User: A single phenylalanine on a helix of this target, a winged helix DNA-binding protein from Comamonadaceae, seems to sit at the heart of the site a nanobody is modelled to cover. I want to learn which changes in the binder suit it. Residues are numbered sequentially along each chain.
Target sequence: MTDSRDPAFRHLIASQINAASSALRRSQALRLRREFDLSEVEWRTILLIEFMQPVRLRDVAAESAADKAQISRIVTALVKRGLIVRQEYASDARSAFLSLSTSGKDLAARLSQLAAQYEAELRTELGQAGAELLLRTLAVVRDKAMHSALAEERLGATARR
Starting nanobody: QVQLVESGGGLVQAGGSLRLSCAASGRTYEINIMGWFRQAPGKEREIVGAINLVFDFMYYADSVRGRVTISRDYAQNTVYLQMNSLKPEDTAVYYCAAQDDSFSSGAGGVERFEYWGQGTQVTVSS

Structure prediction before any mutation:
Amino acid sequence: MTDSRDPAFRHLIASQINAASSALRRSQALRLRREFDLSEVEWRTILLIEFMQPVRLRDVAAESAADKAQISRIVTALVKRGLIVRQEYASDARSAFLSLSTSGKDLAARLSQLAAQYEAELRTELGQAGAELLLRTLAVVRDKAMHSALAEERLGATARR
Amino acid sequence: QVQLVESGGGLVQAGGSLRLSCAASGRTYEINIMGWFRQAPGKEREIVGAINLVFDFMYYADSVRGRVTISRDYAQNTVYLQMNSLKPEDTAVYYCAAQDDSFSSGAGGVERFEYWGQGTQVTVSS
């Protein structure tokens, strides 16, 4: 009799990576909501603007994985919360630039501190050698997956001709 | 503590392409942001683009946006600058740079980068 949750199937590297990622994201989302009243997309948008500022909305949307309309609504809400400043110049159609307010900068620093604390906790659980090995092997997996994705895109484009 | 080595510079005709590489070694796990800068003769060093290595956020200066792409090799701690549609005004020494600041640092300008490579010459002929 074959169990649908065969142990050999559960040992797949890709399956274990996906499960660990999901658990990490869930714990982060719960902490962000509790401490900051932020969704995952909102905190990523804040950090992206911090990196790119001063930046146009369209450039933030282009760098985001989220839908353009969703990013626009998030930015509008973050402006209303006083975390992002929208600065319009010369009233031409090239539109406004986005940057963090003083409160937004303070929040970004606290989010960075939280990320550092979470990293320190993981390293404690894994040990120094375990953490370093994990990071090296994850890098190999990401590079392999990226090369495979590029190869599939080329094959898909060629087949579509 | 961190060493950066650029490669891939050279002479190329206008309209051509070139890919620069920056290999990082040493205590590379402390590096969160890497950037590309350039300095033309008689001009100030200026940012070309940067990557936040934690989140893979990219920044490109307006003068090169649409013509350059930054990418990385995760296993080998290498960052690339792919330059296309090159123009004579792109002629400069190109530098790789890195910040060891926290996750929240912006790309910023020259003053924010602590580690620098020696530079690689890019010459674009008409």

Reply: That phenylalanine is the target's F51. In the starting model, binder residues I33 (CDR1), N52, F57 and Y59 (CDR2) and A107 (CDR3) all pack against it. Nearby, binder F55 rests on target W43 and L47, and binder M58 sits on target E63. The structures here, and every effect on binding, come from a prediction model and its scoring of the interface; none was measured.

User: The start is the first baseline. After the edits F to L at position 57, M to I at 58, S to T at 104 and A to F at 107, is predicted binding going down?

Reply: Yes, it is predicted to go down, so the baseline stays. F57 in CDR2 packs on target L47, L48 and F51; L57 keeps only L48 and F51. I58 merely grazes F51 and M52, where M58 had packed on E63. In CDR3, T104 gains L47 and F107 still packs on F51, but A107's backbone hydrogen bond to F51 is gone. Leucine's smaller side chain probably covers less of the greasy patch, though four edits share the result.

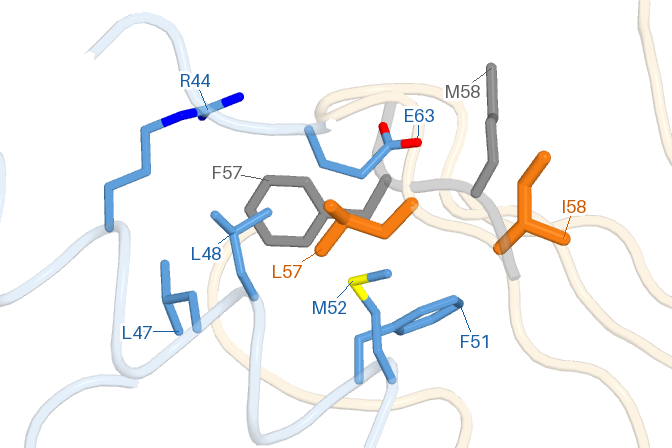
F57L and M58I near target R44, L47, L48, F51, M52 and E63, with the old side chains gray, the new ones orange and the target blue. Only one of the repeated predictions is pictured each time, with dashes for its possible hydrogen bonds; the description keeps to bonds found in a majority of the models.

User: Say what N to I at position 52 with F to D at 57, both in CDR2, does to the interaction with the target.

Reply: It is predicted to loosen the interaction badly, and the baseline stays. N52 packs on target F51, and F57 on L47, L48 and F51. With both edits the model finds no placement it trusts, so there are no new contacts to read. A likely reason is that D57 would put a negative charge against greasy side chains; what I52 contributes can't be separated.

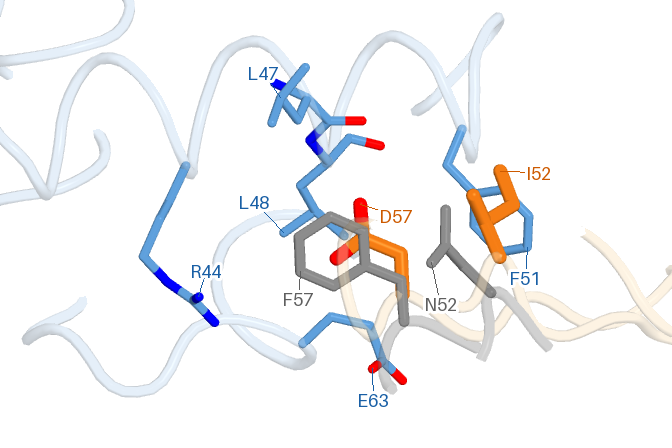
F57D and N52I, laid onto the earlier design's pose, beside target R44, L47, L48, F51 and E63.

User: Suppose I to N at position 33, F to Y at 57 and Y to S at 59 were introduced into the binder. What would happen to its binding?

Reply: It would probably weaken greatly, by prediction, and the baseline is unchanged. All three original residues pack on target F51, I33 from CDR1 and the others from CDR2. The mutant has no reliable modelled pose. N33 and S59 both swap greasy surface for small polar groups, which plausibly suits F51 poorly. Y57 keeps an aromatic ring but adds a hydroxyl, and its own effect is hidden.

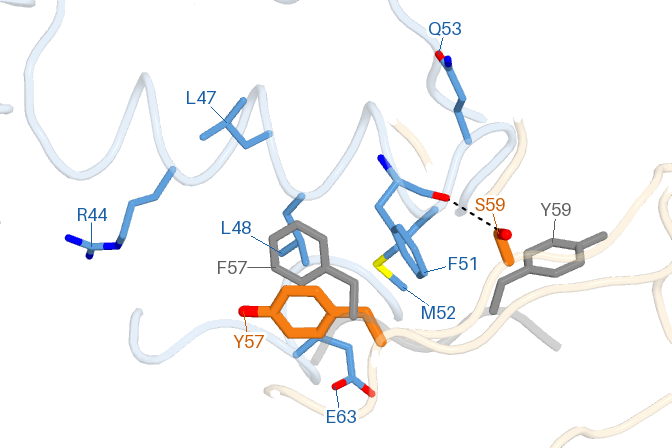
F57Y and Y59S near target R44, L47, L48, F51, M52, Q53 and E63.

User: With F to M at position 57, Y to M at 59 and S to G at 102, does predicted binding go down?

Reply: Yes, it goes down in the prediction, and the baseline holds. M57 packs on target L48 and F51 but loses L47. M59 keeps F51 and adds M52, while G102 in CDR3 gives up only a faint touch on S112. The whole pose shifts: binder S105 gains a hydrogen bond to E50, but M58 leaves E63 and framework Y74 leaves A139. Methionine is greasy but not aromatic, which may make it a poorer partner for this patch.

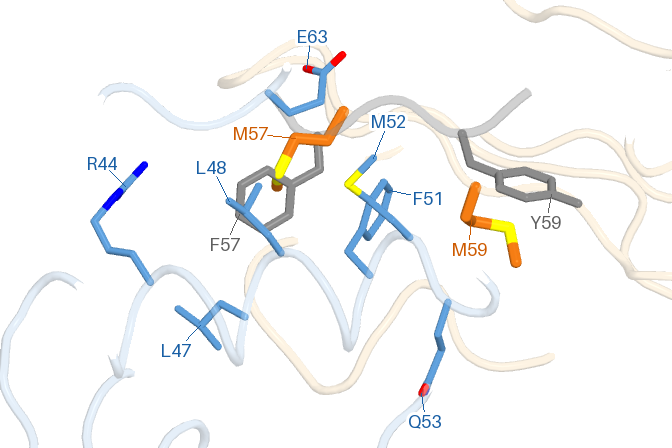
F57M and Y59M near target R44, L47, L48, F51, M52, Q53 and E63.

User: Say what N to H at position 52 in CDR2, together with G to S at 106 in CDR3, does to the interaction.

Reply: It is predicted to tighten the interaction, and this mutant becomes the new baseline. H52 packs on target F51 just as N52 did. S106 lightly touches E50 and F51, as G106 did, and now Q53 too. Binder F103 lets go of A115. These small changes don't really explain the gain, and the two edits can't be told apart.

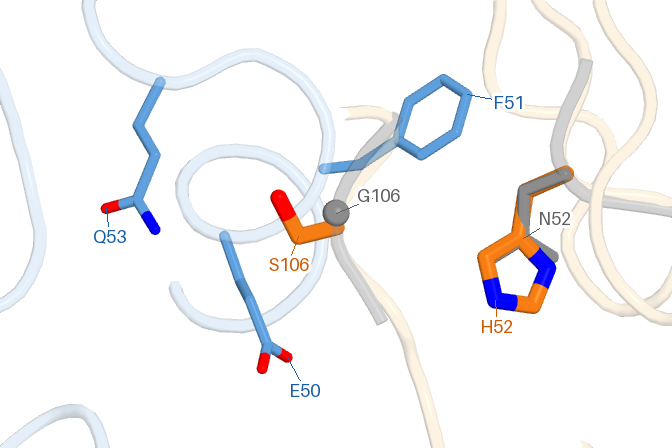
G106S and N52H near target E50, F51 and Q53.

User: Suppose that baseline received F to W at position 57, M to L at 58 and F to K at 103. What would happen to its binding?

Reply: It would likely improve, by prediction, and these three edits join the baseline. W57 keeps target L47, L48 and F51 and also reaches E63. L58 no longer packs on E63, but its backbone keeps a hydrogen bond there. K103 in CDR3 drops F103's contact with S112, and binder D62 loses a salt bridge with target R56. Tryptophan's larger aromatic surface probably helps, although the edits came together.

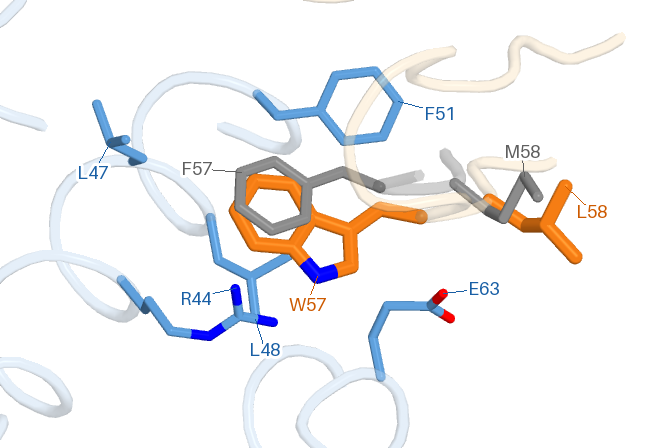
F57W and M58L near target R44, L47, L48, F51 and E63.

User: Now L to Y at position 53, F to H at 55 and L to F at 58, all in CDR2, plus S to D at 106 in CDR3. Does predicted binding go down?

Reply: Yes, it is predicted to go down, so the baseline stays. F55 packs on target W43, R44 and L47; H55 only skims W43 and L47. Y53 gains a backbone hydrogen bond to R142, F58 keeps the one to E63, and D106 makes slight contact with E50. Histidine is smaller and more polar than phenylalanine, a probable mismatch with W43 and L47.

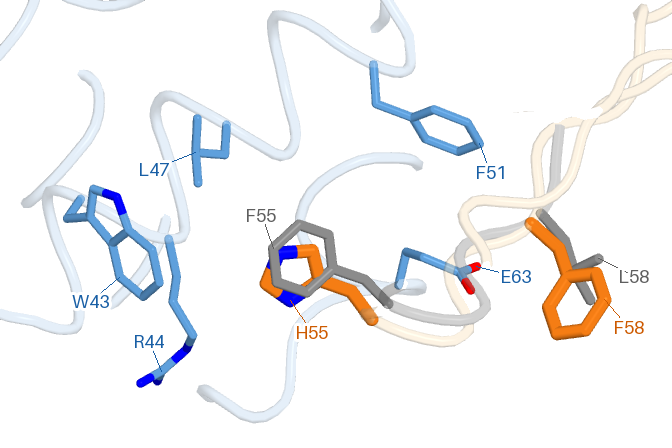
F55H and L58F near target W43, R44, L47, F51 and E63.

User: Say what I to L at position 33, L to S at 58, K to L at 103 and S to D at 105 does to the interaction.

Reply: It is predicted to loosen it severely, and the baseline stays. I33 packs on target F51, L58's backbone bonds to E63, and S105 in CDR3 packs on E50; K103 has no lasting contact. The model cannot dock this mutant with confidence. D105 would bring a negative charge towards negatively charged E50, a plausible source of trouble, but not an isolated one.

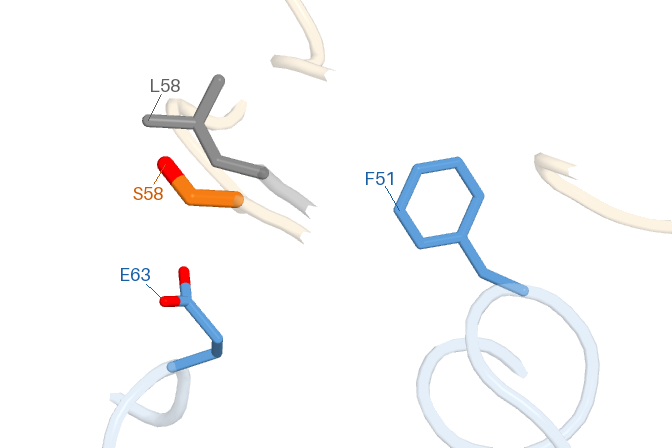
L58S near target F51 and E63.

User: Suppose I to R at position 51, H to S at 52, L to I at 58 and S to G at 105 were introduced. What would happen to binding?

Reply: It would probably weaken greatly, by prediction, and the baseline stays. I51 brushes target F51 and H52 packs on it, L58's backbone holds E63, and S105 packs on E50. No dependable pose emerges for the mutant. R51 would place a charge near greasy F51, and S52 has less surface to offer it; either could matter.

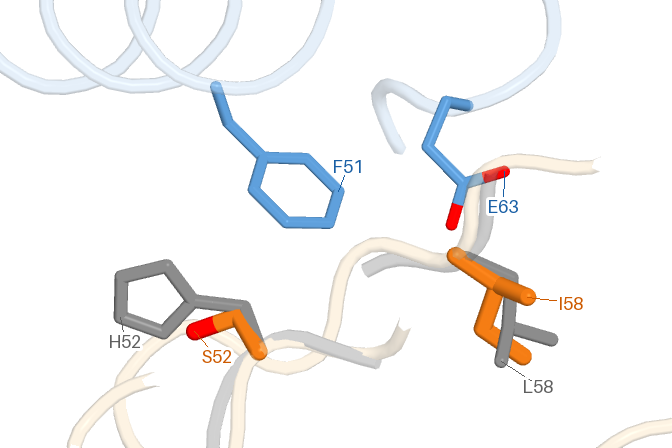
L58I and H52S, laid onto the earlier design's pose, near target F51 and E63.

User: With D to V at position 56 in CDR2, and S to A at 102 and S to K at 106 in CDR3, is predicted binding going down?

Reply: Yes, far down in the prediction, and the baseline stays. D56 forms a salt bridge with target R142; V56 only grazes E63. A102 loses a faint touch on S112, and K106 gains one on E50. Framework Y74 and A75 also lose their backbone hydrogen bonds to D143. Valine has no charge to pair with R142, which probably accounts for part of the fall.

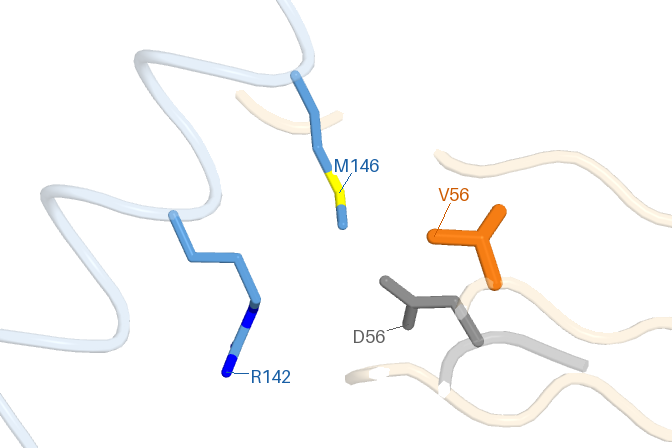
D56V near target R142 and M146.

User: Say what A to I at position 50, W to Y at 57, S to N at 104 and S to D at 105 does to the interaction.

Reply: It is predicted to loosen it greatly, leaving the baseline in place. I50 still packs on target F51, and Y57 still packs on L47, L48, F51 and E63. The losses lie elsewhere: N104 no longer touches E50, D105 leaves E50 for a slight touch on Q53, and binder Y59 moves from F51 to M52. Like charges may push D105 from E50, but the contacts don't fully explain so large a fall.

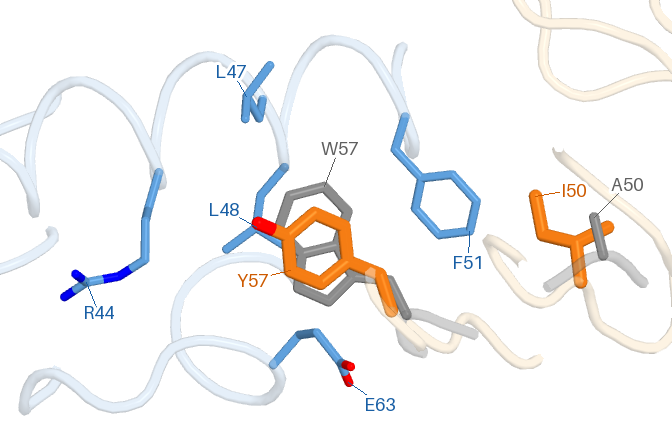
W57Y and A50I near target R44, L47, L48, F51 and E63.

User: Suppose A to I at position 50, F to L at 55, D to L at 101 and S to T at 105 were introduced. What would happen to binding?

Reply: It would probably weaken greatly, by prediction, and the baseline stays. I50 keeps target F51, but L55 only skims R44, losing W43 and L47. L101 in CDR3 gains A116, T105 loses E50, and binder S104 gains a hydrogen bond to E50. The D56 salt bridge with R142 disappears as well. Leucine lacks the ring that F55 lays on W43 and L47, a likely part of the cost.

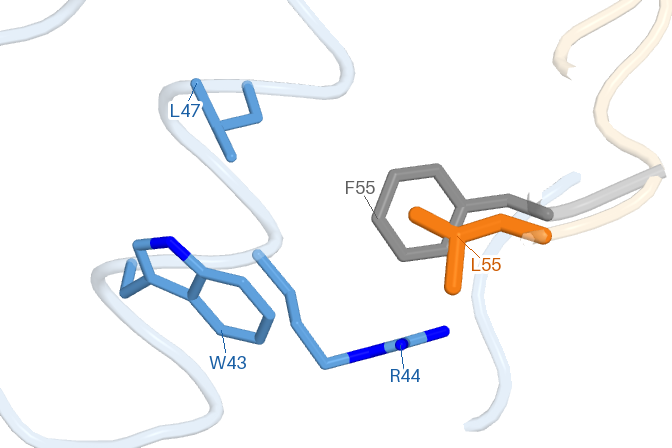
F55L near target W43, R44 and L47.

User: With I to L at position 51, L to I at 53 and F to N at 55, all in CDR2, does predicted binding go down?

Reply: Yes, far down, by prediction, and the baseline stays. L51 touches target F51 as lightly as I51 did, and I53 touches R142 as lightly as L53 did. N55, however, has no lasting contact, so W43, R44 and L47 all lose their partner. Binder Y59 gains M52. Small, polar asparagine probably suits that greasy spot badly, though the edits were not tried separately.

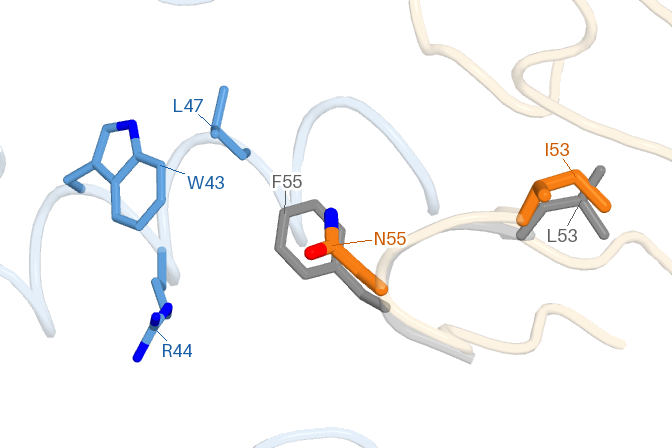
F55N and L53I near target W43, R44 and L47.

User: Say what W to F at position 57, G to Q at 108, V to I at 110 and E to A at 114 does to the interaction.

Reply: It is predicted to loosen it, and the baseline stays. F57 keeps target L47, L48 and F51 but loses E63. In CDR3, Q108's side chain gains hydrogen bonds to the backbone of M52, Q53 and P54, while positions 110 and 114 touch nothing before or after. The pose shifts and the D56 salt bridge with R142 breaks. Phenylalanine's smaller ring may cover less, outweighing the new hydrogen bonds.

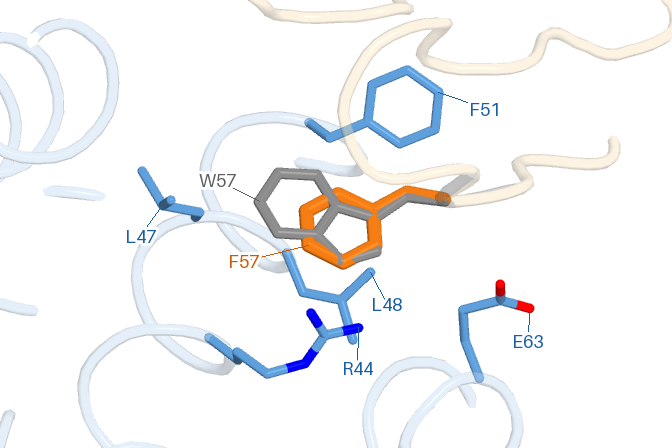
W57F near target R44, L47, L48, F51 and E63, with the old binder laid onto the new pose.

User: Suppose Y to L at position 29, I to M at 33, F to P at 55 and A to K at 107 were introduced. What would happen to binding?

Reply: It would probably weaken greatly, by prediction, and the baseline stays. In CDR1, Y29 brushes target R123 and I33 packs on F51; F55 packs on W43, R44 and L47; A107 has no steady contact in this baseline. The mutant's pose is too uncertain to read. P55 has no aromatic ring to set against W43, a plausible weakness among four edits.

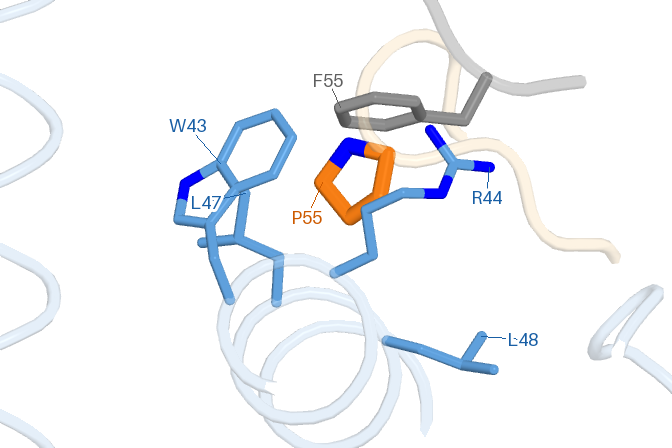
F55P, laid onto the earlier design's pose, near target W43, R44, L47 and L48.

User: After N to G at position 32 in CDR1, and S to L at 104, S to G at 105 and G to Q at 108 in CDR3, is predicted binding going down?

Reply: No, it is predicted to go up instead, and all four edits enter the baseline. Q108's side chain forms hydrogen bonds to the backbone of target M52 and P54. Unchanged S106 gains a backbone-to-backbone hydrogen bond with E50 and a side-chain one to the backbone of Q53. G105 gives up firm packing on E50, L104 still only brushes E50, and position 32 touches nothing either way. The added polar contacts probably help, but Q108 also appeared in the weaker W57F mutant, so it is no guarantee alone.

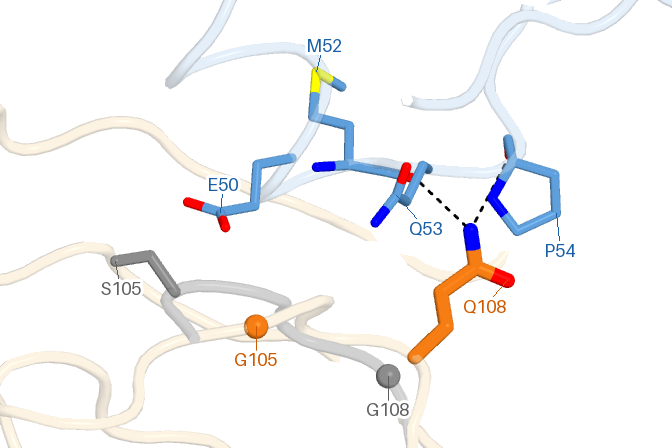
G108Q and S105G near target E50, M52, Q53 and P54.

User: Say what W to I at position 57, L to M at 58, L to H at 104 and Q to F at 108 does to the interaction.

Reply: It is predicted to loosen it greatly, and the baseline stays. W57 packs on target R44, L47, L48, F51 and E63, L58's backbone bonds to E63, L104 brushes E50, and Q108 bonds to the backbone of M52 and P54. The model offers no convincing pose for the mutant. I57 is smaller and not aromatic, and F108 cannot hydrogen-bond through its side chain; both are plausible causes.

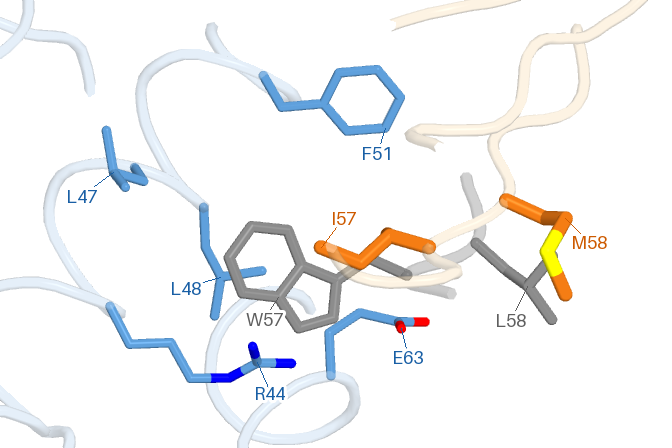
W57I and L58M near target R44, L47, L48, F51 and E63.

User: Suppose D to L at position 101 and E to A at 114, both in CDR3, were introduced. What would happen to binding?

Reply: Probably little change at all, by prediction, so the baseline stays. D101 has no steady contact, while L101 packs on target A116. Position 114 touches nothing before or after. Alanine is small, so A116 probably offers L101 little to gain from.

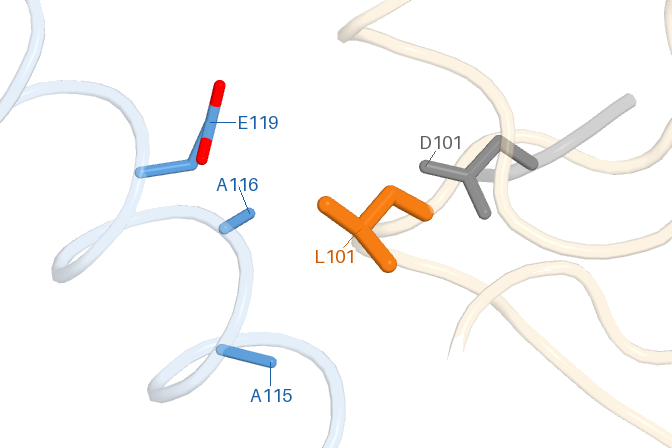
D101L near target A115, A116 and E119.

User: Which design stands best overall, then?

Reply: The mutant that brought in G32, L104, G105 and Q108, on top of H52, S106, W57, L58 and K103. It is predicted to bind far better than the start, with a confident modelled interface.
Best design: QVQLVESGGGLVQAGGSLRLSCAASGRTYEIGIMGWFRQAPGKEREIVGAIHLVFDWLYYADSVRGRVTISRDYAQNTVYLQMNSLKPEDTAVYYCAAQDDSKLGSAQGVERFEYWGQGTQVTVSS

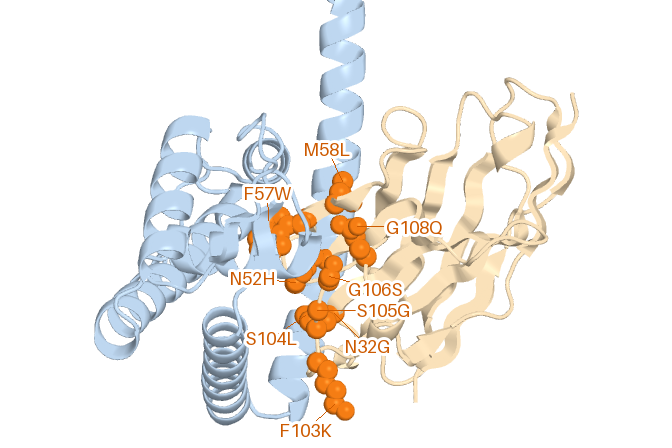
The whole final complex, target pale blue and binder pale orange, with the side chains that differ from the start as orange spheres.

User: So what does this target want from a binder?

Reply: The predictions favor a broad, greasy, aromatic CDR2 around target F51. Position 57 carries much of it, and tryptophan is the best choice seen: L, M, D, Y, F and I all appeared in weaker mutants, though never alone. Position 55 wants phenylalanine on W43 and L47; H, L, N and P all came with losses. I33, A50, H52 and Y59 complete the cover of F51, and changes there are risky, though N to H at 52 came with a gain. Leucine at 58 fits, its backbone bonding to E63.

Around that core, keep a negative charge at 56 for R142, and leave Y74 and A75 free to bond with D143. In CDR3, the predictions favor polar contacts with the stretch from E50 to P54, through S106, A107's backbone and Q108. Avoid charges facing the greasy patch, and avoid aspartate at 105, near E50. Most edits were tried in groups, so these are leanings to test, not settled rules.